Engineer: The target is a Nif11 domain-containing protein from Gimesia: MNAPDTVRVLALLLHNQSLRDQLRTNPAAFIAAQELSDEAAQVIASLDCDQLDRQAEALLSKRRFQVAQIIPQTWHSLGPAASQQFQNYVEQTTWPESHQKHERDALRFCDYLQRQHIPGYRKSEHNWLKFRLRKCWFRIHWVTDLVIDQRRFCGIQVFGRNPSGAPVKRAFCLRRAPETE

The starting nanobody is: EVQLVESGGGLVQPGGSLTLSCAASGFTLSGKIVAWYRQAPGKKRELVAGIEDSDGTEYMDSVKGRFTISRDNAKNSVYLQMNSLRAEDTAVYYCATRIYIYTPGGSYGDDTDLWGQGTLVTVSS

Where do they meet?

Analyst: Nanobody Ile33, Leu47, Glu52 and Glu58 gather around target Phe65, on a helical surface, while CDR3 reaches the target's strand residues Ile148 and Lys169. Numbering is sequential along each chain, without an antibody scheme. All structures and changes in binding here are predictions, not measurements.

Engineer: What do the nanobody mutations Tyr59Glu and Gly109Arg do together?

Analyst: Tyr59 in CDR2 grazes target Lys62, and Gly109 in CDR3 brushes target Lys169, Arg170 and Ala171. Predicted affinity falls relative to the start. The mutant has no reliable placement. Arginine may be repelled by those basic neighbors, though either mutation could be responsible.

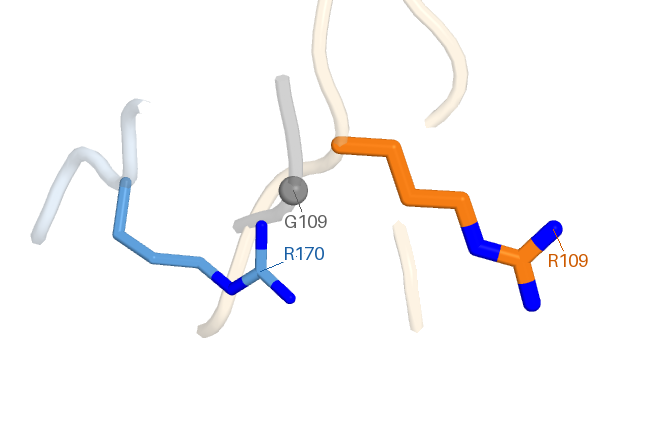
Gly109Arg is shown near target Arg170, with the old residue gray, the new one orange and the target blue. Each close-up shows one of several predicted models, with close polar atoms joined by dashes; some don't hold up in repeat predictions, and the text doesn't count them.

Engineer: And Gly50Arg with Asp111Thr?

Analyst: Gly50 in CDR2 just reaches target Phe65, and Asp111 in CDR3 forms a salt bridge with target Lys169. The modelled interface deteriorates, so the start stays. The new arrangement is uncertain; crowding at the phenylalanine and losing the charge pair are both plausible causes.

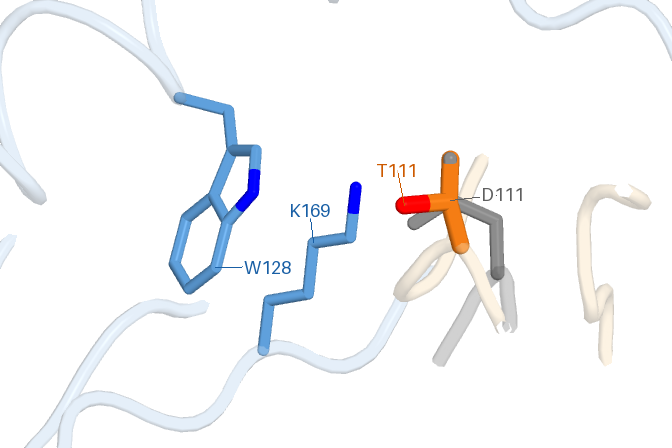
Asp111Thr is overlaid on the earlier design's pose, beside target Trp128 and Lys169.

Engineer: How about Tyr100Trp?

Analyst: Tyr100 in CDR3 rests against target Ile148. Predicted affinity holds about level, and the mutation is not kept. Tryptophan retains that contact and adds target Ala171, so either ring seems to suit this nonpolar patch.

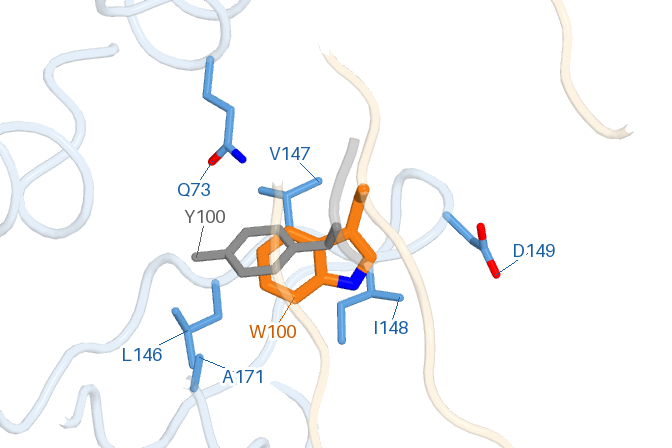
Tyr100Trp appears among target Gln73, Ile148, Asp149 and Ala171.

Engineer: What happens with Asp53Ser?

Analyst: Asp53 in CDR2 lies against target His76 and hydrogen-bonds to it. Predicted affinity rises, making this the best design so far. Serine still touches the histidine, and nanobody Ser54 gains a hydrogen bond to the backbone of target Gly79. A smaller, neutral side chain may let the loop settle closer.

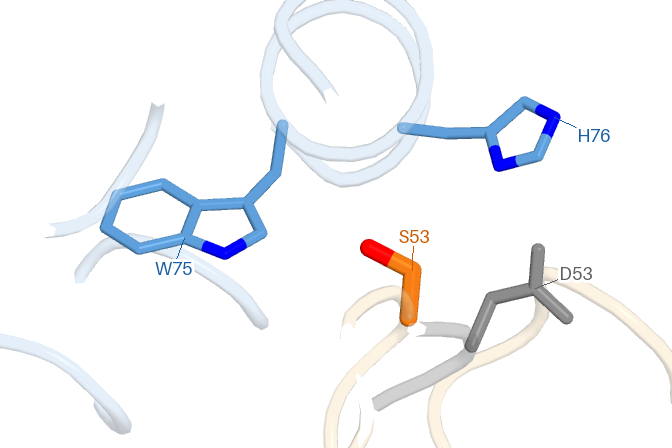
Asp53Ser is shown beside target Trp75 and His76.

Engineer: Suppose we add Glu58Gln and Asp110Glu.

Analyst: Glu58 in CDR2 hydrogen-bonds to target Ser61 and lies along target Lys62 and Phe65; Asp110 in CDR3 contacts target Lys169. The modelled interface deteriorates sharply. No dependable binding geometry emerges. Removing a charge near one lysine or lengthening an acid near the other could each be costly, however conservative the mutations look.

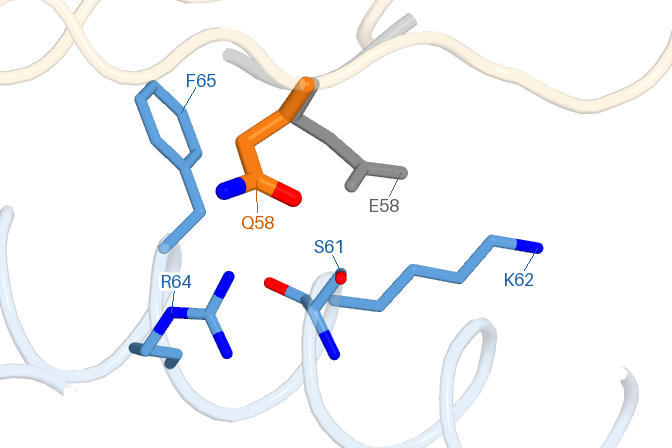
Glu58Gln is drawn with target Ser61, Lys62, Arg64 and Phe65.

Engineer: What about Ser53Tyr?

Analyst: Ser53 sits against target His76. Predicted affinity falls steeply, so serine stays. The mutant cannot be placed with confidence. Since serine outperforms both aspartate and tyrosine, space here is probably limited.

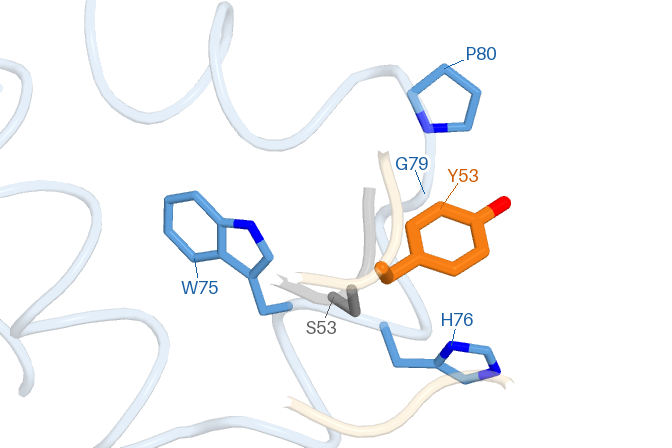
Ser53Tyr appears with target Trp75, His76, Gly79 and Pro80.

Engineer: And Asp110Tyr alone?

Analyst: Asp110 leans on target Lys169. The modelled interface deteriorates greatly, and aspartate is retained. The new contacts are uncertain, but a bulky neutral ring probably substitutes poorly for a short acid beside lysine.

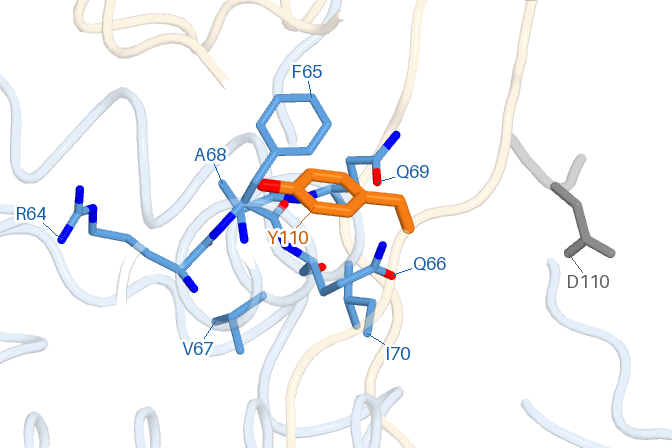
Asp110Tyr is overlaid on the earlier design's pose, with target residues Arg64 through Ile70.

Engineer: What does Ser107Asp do?

Analyst: Ser107 in CDR3 contacts target Phe172. Predicted affinity is essentially unchanged, and serine stays. Aspartate only grazes that ring, and nanobody Tyr108 loses its packing against target Ala171. These losses do not explain the level result.

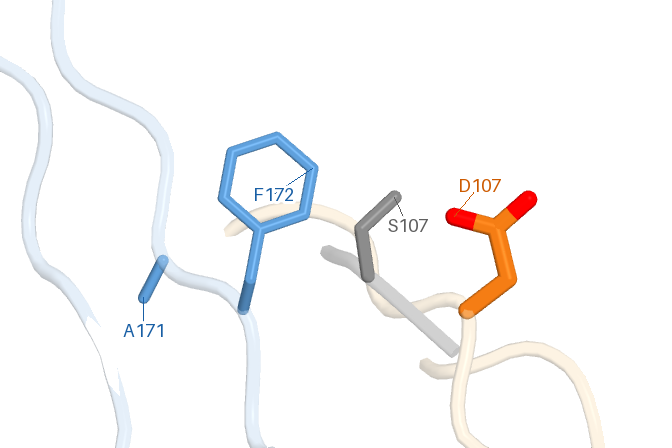
Ser107Asp is shown near target Ala171 and Phe172.

Engineer: How does Arg98Lys fare alongside Tyr100Trp?

Analyst: In the best design so far, CDR3's Arg98 brushes target Gln69, while Tyr100 touches and hydrogen-bonds to target Gln73. The modelled interface improves, and both mutations carry forward. Lys98 lightly touches target Gln69 and Pro72, and Trp100 rests on target Ile148. Tryptophan alone makes little difference in the starting design, so the smaller lysine or the combination may matter, but no mutant isolates Arg98Lys.

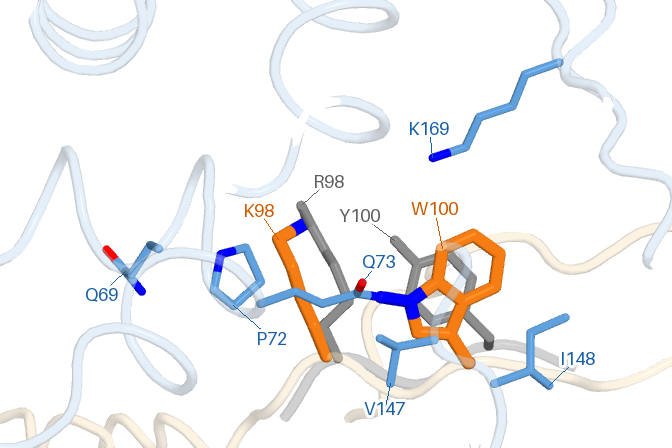
Arg98Lys and Tyr100Trp are drawn with target Gln69, Pro72, Gln73 and Ile148.

Engineer: What if Trp100Tyr comes with Ser107Gly?

Analyst: Trp100 contacts target Ile148, and Ser107 now skims target Ala171 and Phe172. Predicted affinity hardly moves, so neither is kept. Tyr100 touches target Ile148 and hydrogen-bonds to target Gln73. Nanobody Tyr108 gains packing against target Ile148 and Cys173, while nanobody Gly31 loses its backbone hydrogen bond to target His76. The gains and losses may cancel.

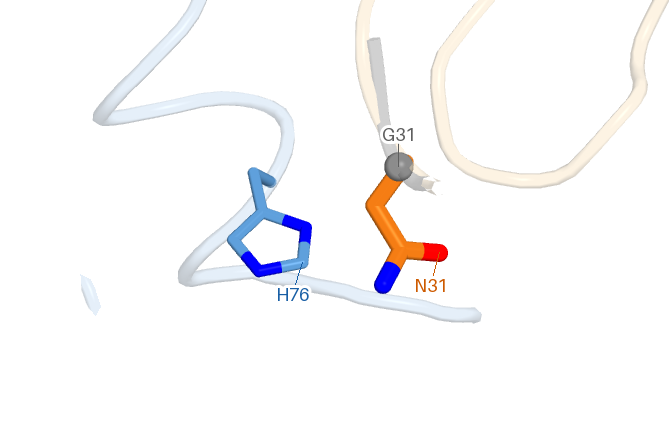
Trp100Tyr appears with target Gln73, Val147, Ile148 and Lys169.

Engineer: And Gly31Asn?

Analyst: Gly31 in CDR1 hydrogen-bonds through its backbone to target His76. The modelled interface is about as good as before, and glycine stays. Asparagine rests against the histidine instead, perhaps exchanging one modest interaction for another.

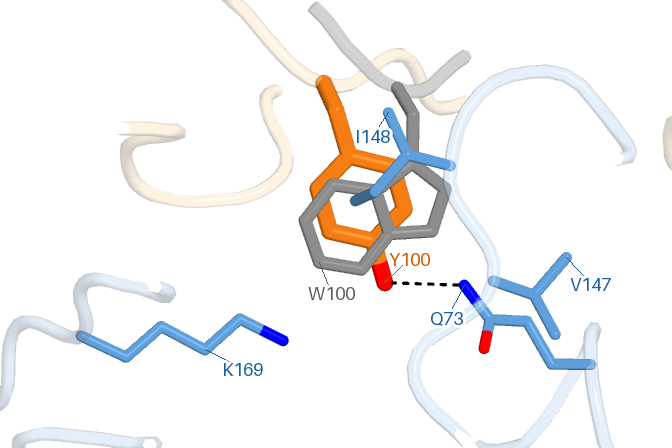
Gly31Asn is shown beside target His76.

Engineer: How about Ser54Tyr?

Analyst: Ser54 in CDR2 hydrogen-bonds to the backbone of target Gly79. Predicted affinity remains similar, so serine is retained. Tyrosine bonds to the backbone of target His76 and lies against target His76, Gly79 and Pro80. That added contact may be offset, since nanobody Gly31 loses its bond to the histidine and nanobody Glu52 leaves target Phe65.

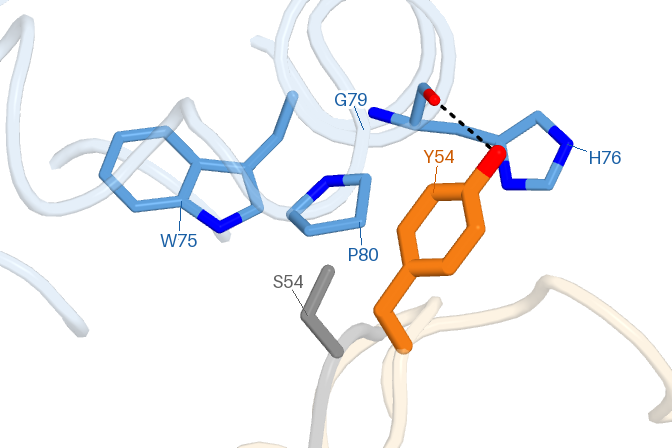
Ser54Tyr is drawn with target Trp75, His76, Gly79 and Pro80.

Engineer: What comes of Lys98Leu with Tyr102Ile?

Analyst: Lys98 grazes target Gln69 and Pro72, and Tyr102, also in CDR3, lies against target Ile148. Predicted affinity falls a long way, and both are dropped. With no trustworthy placement, the cause is unclear, though two branched, nonpolar replacements might reshape the loop.

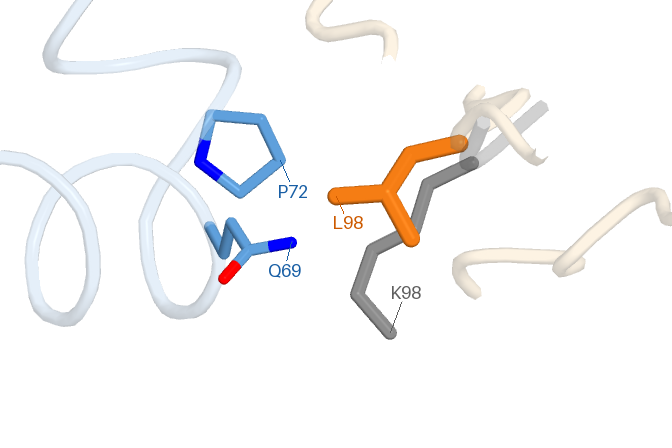
Lys98Leu is overlaid on the earlier design's pose, near target Gln69 and Pro72.

Engineer: And Gly109Asp?

Analyst: Gly109 now just brushes target Ala171. Predicted affinity rises, and aspartate is kept. It lightly touches target Lys169 and Arg170. Nanobody Ser107 and Tyr108 gain packing against target Arg170 and Ile148 respectively, and nanobody Asp111 gains a hydrogen bond to target Trp128. An acid plausibly draws the loop toward this basic patch, which also fits the poorer mutant carrying arginine here.

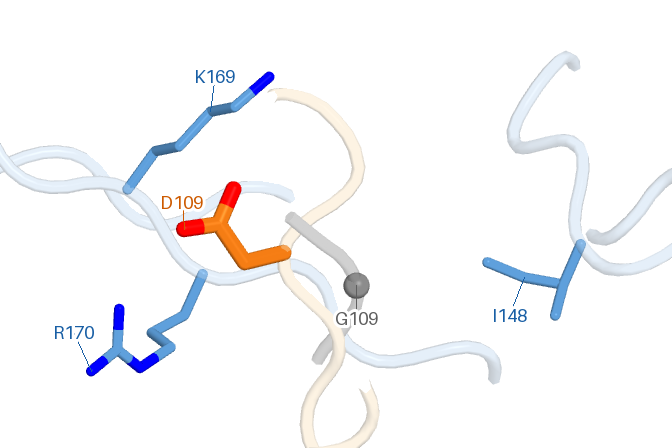
Gly109Asp appears with target Ile148, Lys169 and Arg170.

Engineer: What about Ile33Val with Pro104Gly?

Analyst: Ile33 in CDR1 sits against target Phe65, Ala68, Gln69 and Pro72; Pro104 in CDR3 has no consistent target contact. The modelled interface improves, and both are kept. Valine has the same partners, and glycine likewise makes no lasting contact. Nanobody Asp109 now presses against target Lys169, and nanobody Asp111 against target Trp128. A smaller side chain at the helix or a more flexible CDR3 could allow closer seating, but their effects cannot be separated.

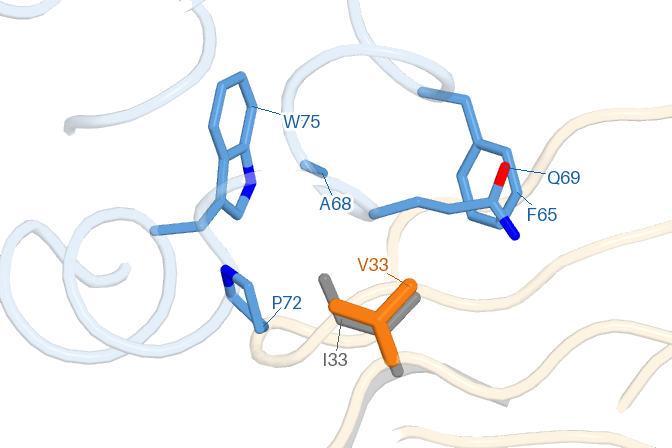
Ile33Val is shown among target Phe65, Ala68, Gln69, Pro72 and Trp75.

Engineer: Which design is best overall?

Analyst: The one carrying Ile33Val, Asp53Ser, Arg98Lys, Tyr100Trp, Pro104Gly and Gly109Asp. Its predicted affinity is far above the start's, and its interface is modelled with confidence. Its sequence is: EVQLVESGGGLVQPGGSLTLSCAASGFTLSGKVVAWYRQAPGKKRELVAGIESSDGTEYMDSVKGRFTISRDNAKNSVYLQMNSLRAEDTAVYYCATKIWIYTGGGSYDDDTDLWGQGTLVTVSS

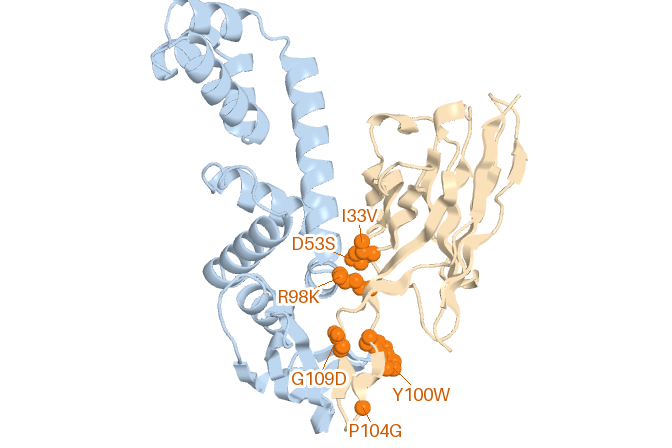
The whole final complex shows the target in pale blue and the nanobody in pale orange, with side chains that differ from the start as orange spheres.

Engineer: So what does this target want from a binder?

Analyst: On the helical surface, the predictions favor nonpolar packing around target Phe65, supplied by nanobody Val33, Ala35 and Leu47. Beside it, nanobody Tyr37 hydrogen-bonds to target Gln69, and the nanobody acids Glu58 and Asp61 pair with target Lys62. A small serine at nanobody position 53 suits target His76, while position 54 tolerates a ring.

Along the strands, they favor aromatic side chains at nanobody positions 100 and 108 against target Ile148, with tyrosine or tryptophan serving at 100. Nanobody Tyr108 also makes a backbone hydrogen bond with target Ala171. Short acids suit nanobody positions 109 to 111, which meet target Lys169, Gln73 and Trp128.

The predictions argue most directly against tyrosine at nanobody position 53 or 110. Arginine at 50 or 109, removal of the acid at 58 or 111, and aliphatic replacements at 98 and 102 also look risky, though that evidence comes only from paired mutations.